Mutations in a minibinder against bacterial ribosomal protein uL16

A loop phenylalanine stands out at this site on uL16, a protein of the bacterial large ribosomal subunit, and several side chains of a 67-residue helical minibinder gather around it. All structures and binding effects described here are computed, and none has been measured in a laboratory.

Target sequence: MLQPKIRKYRKEFRGKMGGIATVNNSISFGEYGLKSMEHGWIKSREIEAARRAITGSMKRKGKVWIKIFPHKPYTSKGTNSKMIGGKGDVEGYVAVVRPGTMLFEISGVSEEMSREALRLGSRKLSVKTKFVEKRDN

Starting binder sequence: MDLEKIKKAVKKIRKFFKKLAETDDEEYKKALARFVYAVANGIPPEEAENIELTDEEAEEIIKLLKQ

A model of the two together, with the target as the first chain:
Amino acid sequence: MLQPKIRKYRKEFRGKMGGIATVNNSISFGEYGLKSMEHGWIKSREIEAARRAITGSMKRKGKVWIKIFPHKPYTSKGTNSKMIGGKGDVEGYVAVVRPGTMLFEISGVSEEMSREALRLGSRKLSVKTKFVEKRDN
Amino acid sequence: MDLEKIKKAVKKIRKFFKKLAETDDEEYKKALARFVYAVANGIPPEEAENIELTDEEAEEIIKLLKQ
């Protein structure tokens, strides 16, 4: 219990390029999604602003999934980057995205409403994006 | 779970994550709880996804984050 189940990531799994497979690059839960078209950093405040724009456009109906997590801290403290852990103030957190990274997924509303919701959400983000839909035979 | 470490981590990151914790996305809230736990215990963020929390532990962390 003192350690997470990190050992479930055996070396052979990591050696088989498993890292990128855990990043969602296709729709998993929703009917429509918003993909990044470029590499970039997306701040936690941008993610929240986008989520609020999407939810508001859908009139609080349907479901929204956030597919990125802003785990990377950054700081603007000084020119000295050799800060001993924890002393520098974190200015914010960002999610690192790549072309093809799924940013948001939605369901439960029409295609027209979905396009508008995701368009409004994309205006809060600092990367170029593309509207995508889940296609089944 | 060491609640004092959790509370300390929450104080450091709440202003960046409090509103995200208000999502209805249950999987995202679990990811937030794991992230708080990782910060509290000095676990690298890339390892946070491997952290296993009970539903009760995750909910407790989210409650603290939302305060």

That residue is target Phe69, which meets binder Phe17 from the first helix and Tyr28, Ala31, Leu32 and Phe35 from the second. Nearby, target Tyr93 meets binder Ile13, Phe16, Phe17 and Phe35. Each round makes one mutation in the parent sequence, meaning the best binder design up to that point.

Round 1 puts proline in place of Glu52, a binder loop residue with no lasting target contact. With this mutation, the binder is predicted to hold the target less tightly. The proline also stays clear of the target, although the binder shifts position. Contacts do not explain the loss, but proline may restrict the loop's shape.

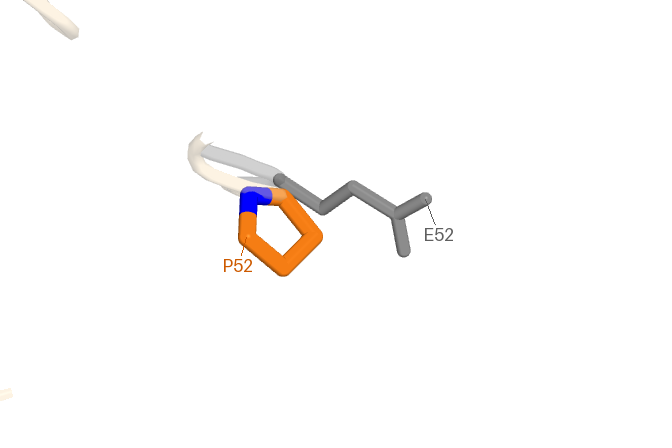
Proline (orange) in place of Glu52 (gray), with the old binder overlaid on the new pose and no target residue (otherwise blue) near enough to draw. These views use one predicted model apiece and draw its polar contacts as dashes; the text goes by what most predictions agree on, which may be fewer bonds.

Round 2 tests tyrosine in place of Phe17, which rests against target Phe69, Pro70 and Tyr93. This variant is predicted to be a weaker binder than the parent sequence. Tyrosine keeps those neighbors and adds a hydrogen bond to the Pro70 backbone as the pose changes. Accommodating a hydroxyl in this largely nonpolar spot may cost more than the bond returns.

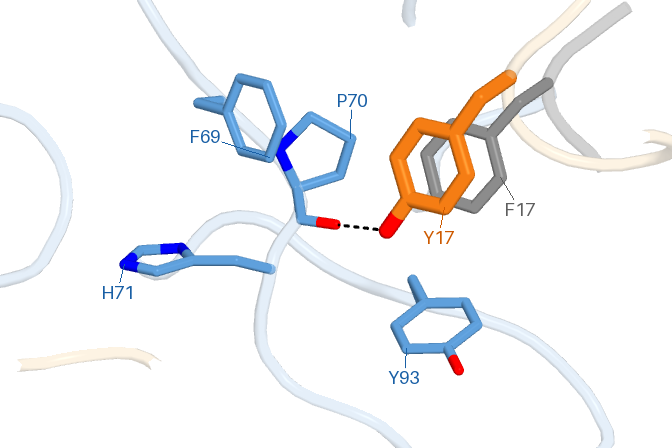
Tyrosine in place of Phe17, beside target Phe69, Pro70, His71 and Tyr93.

Round 3 places valine in place of Glu49, in the third helix, where the glutamate has no consistent target partner. Given valine, the model expects greatly diminished binding. No reliable bound arrangement emerges, so new contacts cannot be read. Valine branches close to the backbone and suits helices poorly, which may unsettle this one.

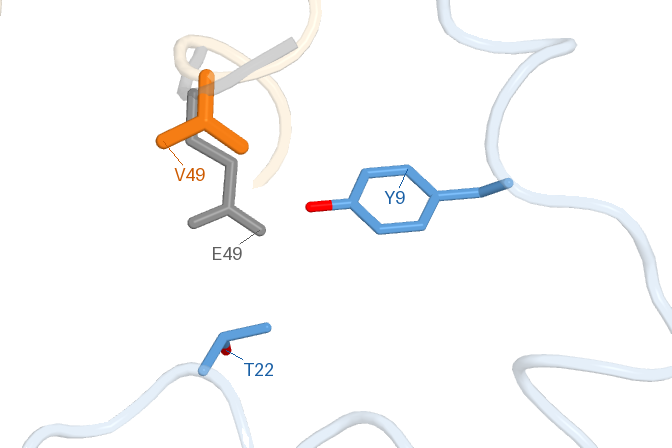
Valine in place of Glu49, overlaid on the earlier pose near target Tyr9 and Thr22.

Round 4 introduces isoleucine in place of Phe16, which lies along target Val90, Glu91, Gly92 and Tyr93 and forms a backbone hydrogen bond to Ser44. Predicted binding after this mutation is much weaker. The binder moves, and isoleucine retains only Gly92 and Tyr93. A short, branched side chain probably cannot cover this stretch as a flat ring does.

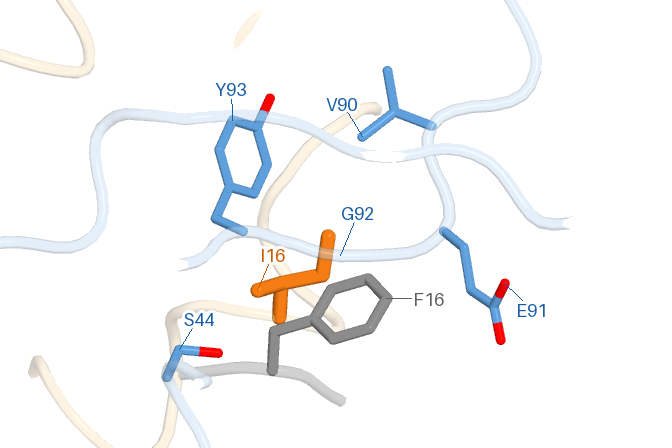
Isoleucine in place of Phe16, with target Ser44 and Val90 through Tyr93.

Round 5 tries histidine in place of Tyr37, a second-helix residue that makes no persistent contact with the target. The computed affinity trails that of the parent sequence by a wide margin. The variant cannot be placed on the target with confidence. Contacts offer no explanation, though the tyrosine may support the binder's own fold.

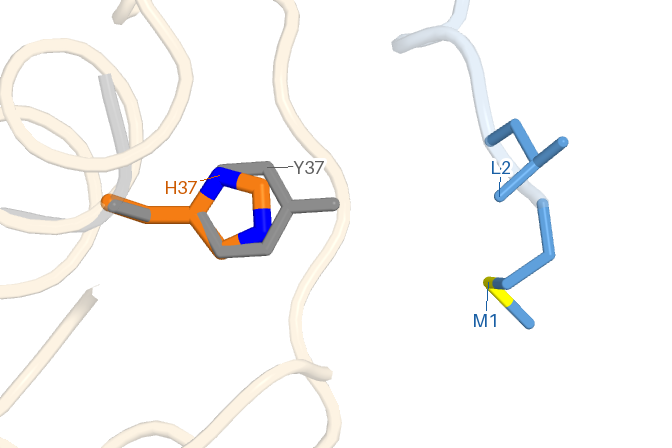
Histidine in place of Tyr37, overlaid on the earlier pose near target Met1 and Leu2.

Round 6 puts asparagine in place of Glu47, which forms a salt bridge from the third helix to target Arg14. With asparagine, the modelled binder appears to bind far less tightly. Its position on the target becomes uncertain. A neutral amide cannot supply the charge pairing, which may help orient the starting design.

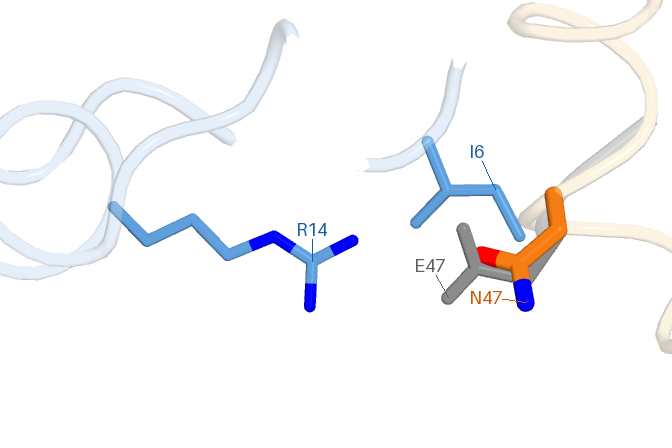
Asparagine in place of Glu47, overlaid on the earlier pose near target Ile6 and Arg14.

Round 7 tests proline in place of Ala31, which sits against target Phe69. The proline variant is a weaker predicted binder than the parent sequence. Proline only grazes Phe69, and in the altered pose binder Glu27 meets target Phe29 while binder Phe16 leaves target Val90. Lacking a backbone amide hydrogen, proline probably distorts the second helix.

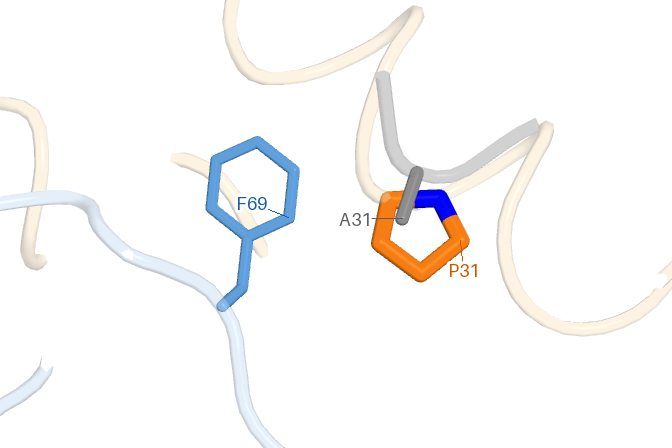
Proline in place of Ala31, beside target Phe69.

Round 8 introduces glycine in place of Lys19, a first-helix residue lying against target Glu48. Given glycine, the model expects improved binding, and the variant becomes the parent sequence. The binder resettles, with Gly19 making a backbone hydrogen bond to target Arg51 and binder Leu20 reaching target Pro70. Although lysine complements the glutamate's charge, removing its bulk may let the binder fit better against the target helix.

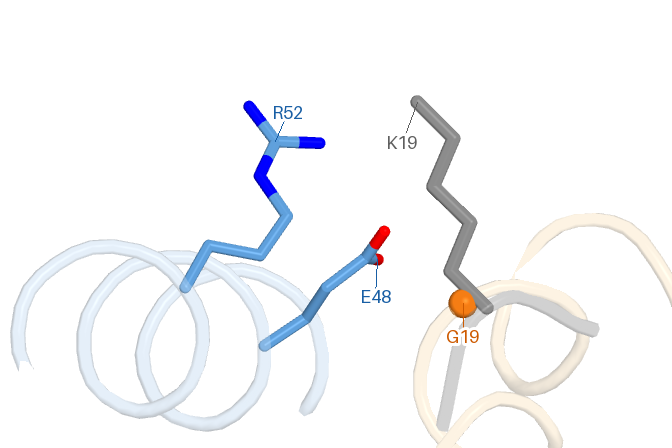
Glycine in place of Lys19, with target Glu48 and Arg52.

Round 9 tries arginine in place of Glu49, which now brushes target Arg14. Predicted binding after this mutation is about the same, and the parent sequence is kept. The pose changes, and arginine finds no regular partner. Tolerance of a charge reversal suggests that the earlier valine result reflects shape or helix preference more than charge, though the parent sequences differ.

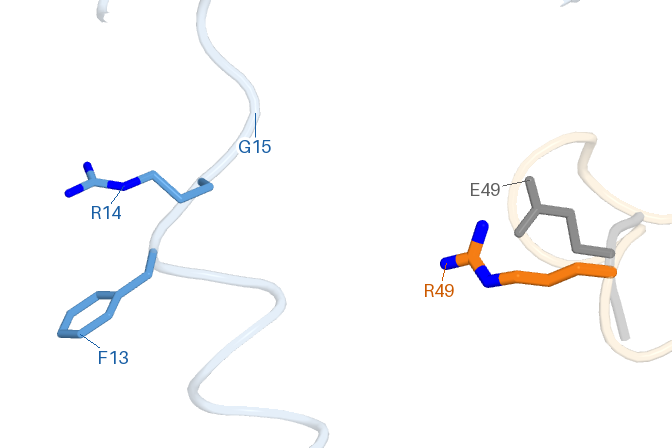
Arginine in place of Glu49, near target Phe13, Arg14 and Gly15.

Round 10 puts threonine in place of Ile13, a first-helix neighbor of target Tyr93. The computed affinity falls below that of the parent sequence. Threonine still touches Tyr93 in a shifted pose, but being smaller and more polar, it probably gives the ring poorer hydrophobic cover.

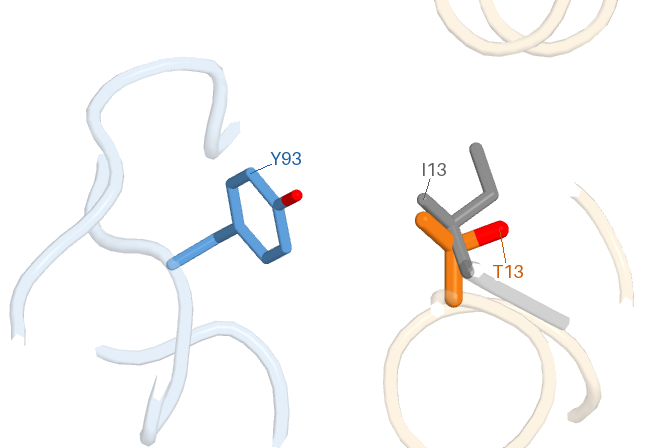
Threonine in place of Ile13, beside target Tyr93.

Round 11 tests methionine in place of Phe16, which now covers target Glu91, Gly92 and Tyr93 and retains its backbone bond to Ser44. With methionine, the binder is expected to bind less tightly. The pose moves and the Glu91 contact is lost, while the others survive. As with isoleucine, hydrophobic character alone seems an incomplete substitute for the broad ring.

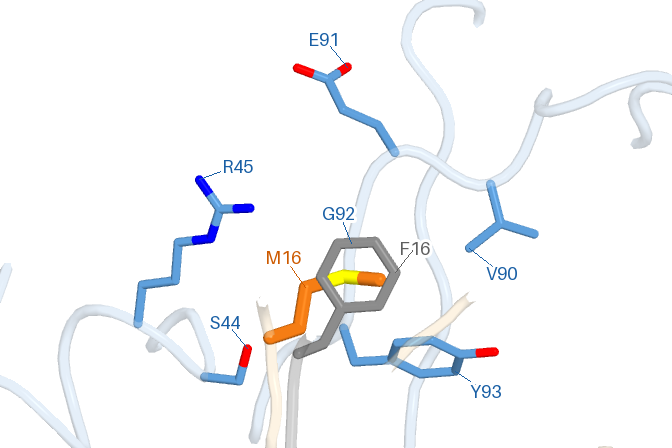
Methionine in place of Phe16, with target Ser44, Arg45 and Val90 through Tyr93.

Round 12 introduces phenylalanine in place of Tyr28, which lies against target Ile66 and Phe69 and hydrogen bonds to the Ile68 backbone. This variant is predicted to be a stronger binder and becomes the parent sequence, with Gly19 retained. The ring loses the hydrogen bond but keeps Ile66 and Phe69 and adds Pro70. As the binder shifts, its Leu20 leaves Pro70 and its Asp25 regains a hydrogen bond to the Ile66 backbone seen in the starting design. This hydrophobic patch seems to suit a ring with no hydroxyl to satisfy.

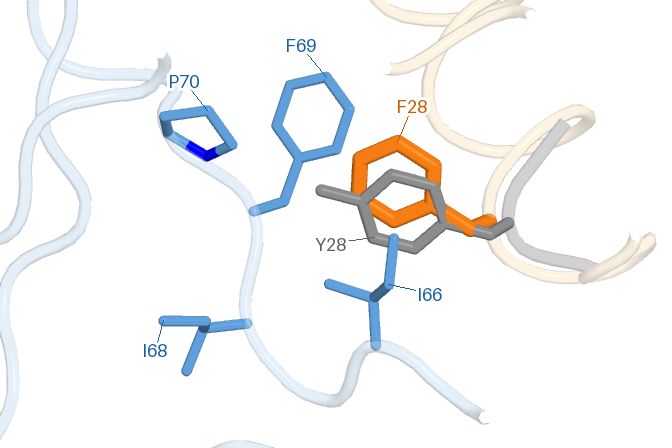
Phenylalanine in place of Tyr28, with target Ile66, Ile68, Phe69 and Pro70.

Round 13 tries lysine in place of Phe16, whose target partners remain Ser44, Glu91, Gly92 and Tyr93. Modelled binding after this mutation is weaker. Lysine keeps the Ser44 bond and touches Gly92 and Tyr93, but trades packing against Glu91 for a hydrogen bond to its backbone. In the adjusted pose, binder Gly19 again bonds to target Arg51. The added polar contacts apparently do not repay the loss of the ring.

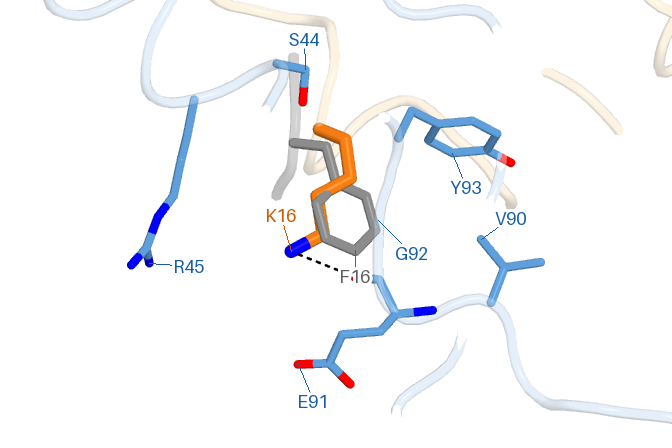
Lysine in place of Phe16, with target Ser44, Arg45 and Val90 through Tyr93.

Round 14 puts asparagine in place of Gly19, which in the current parent sequence only skims target Glu48 and Arg51. The predicted affinity trails that of the parent sequence. Asparagine settles against Glu48, as the original lysine does, supporting the inference that a side chain here hinders the fit.

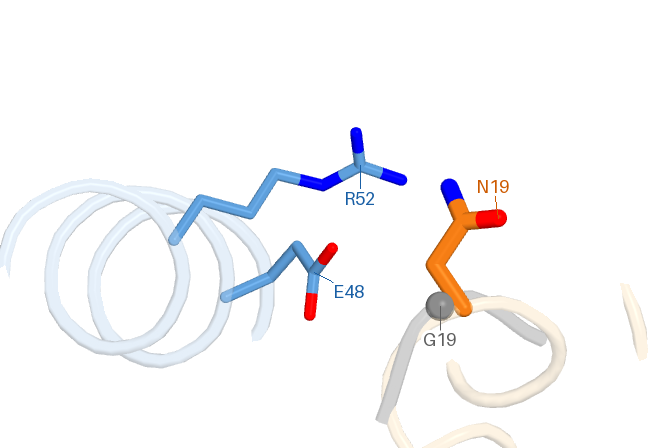
Asparagine in place of Gly19, with target Glu48 and Arg52.

Round 15 tests asparagine in place of Asp24, a loop residue without a stable target contact. Given this mutation, the model expects essentially unaltered binding, and it is not carried forward. Asn24 makes a backbone hydrogen bond to target Lys63, and binder Gly19 makes one to target Arg51. These bonds may do little more than replace bonds to water.

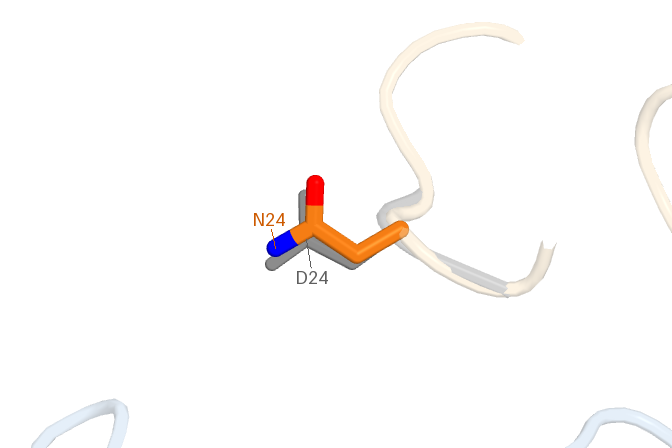
Asparagine in place of Asp24, with the old binder overlaid on the new pose and no target residue near enough to draw.

Round 16 introduces leucine in place of Phe17, still seated against target Phe69, Pro70 and Tyr93. Predicted binding after this mutation is weaker. Leucine makes only glancing contact with target Ser44 and Pro70, although binder Thr23 now meets target Ile66. The smaller side chain probably cannot span the space between the target's aromatic rings.

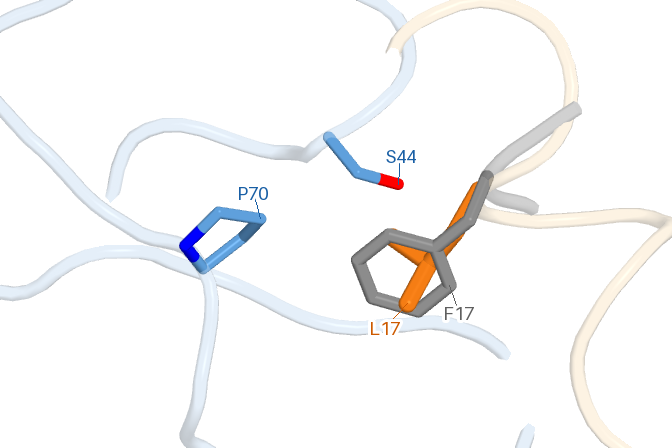
Leucine in place of Phe17, with the old binder overlaid on the new pose near target Ser44 and Pro70.

The best design overall comes from round 12 and carries glycine in place of Lys19 and phenylalanine in place of Tyr28. It is predicted to bind far better than the starting design, and its interface is modelled with confidence.

Final binder sequence: MDLEKIKKAVKKIRKFFKGLAETDDEEFKKALARFVYAVANGIPPEEAENIELTDEEAEEIIKLLKQ

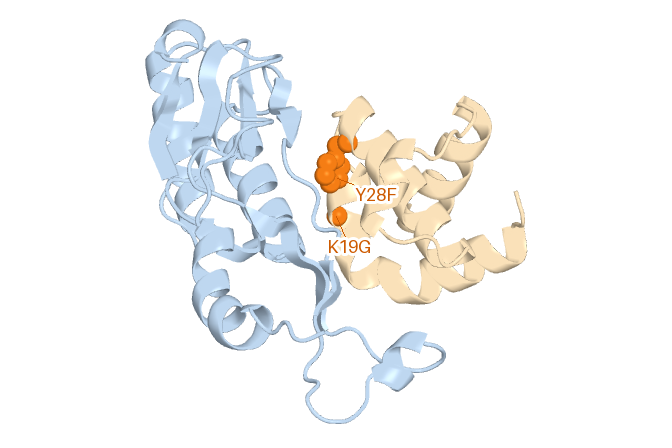
The final complex, with the target pale blue, the binder pale orange and the mutated residues Gly19 and Phe28 as orange spheres.

For this target, the predictions favor a nonpolar binder face over Phe69, Pro70 and Tyr93. Phenylalanine is preferred to every alternative tried at binder positions 16, 17 and 28, isoleucine to threonine at 13, and glycine to lysine or asparagine at 19, opposite the target helix. Binder Ala31, Leu32 and Phe35 complete the cover of target Phe69. Around this core, binder Leu20 meets target Ile47 and Glu48, binder Asp25 meets target Trp65 and Ile66, and binder Pro45 meets target His71, though of these supporting positions only 31 is tested.

The predictions disfavor hydroxyls on the rings at binder positions 17 and 28, nonaromatic replacements at 16 and 17, and proline at 31 or 52, and they do not reliably reward extra hydrogen bonds. Outside the core, they favor keeping binder Tyr37, avoiding valine at 49 and retaining Glu47, although its salt bridge is not among the final design's contacts.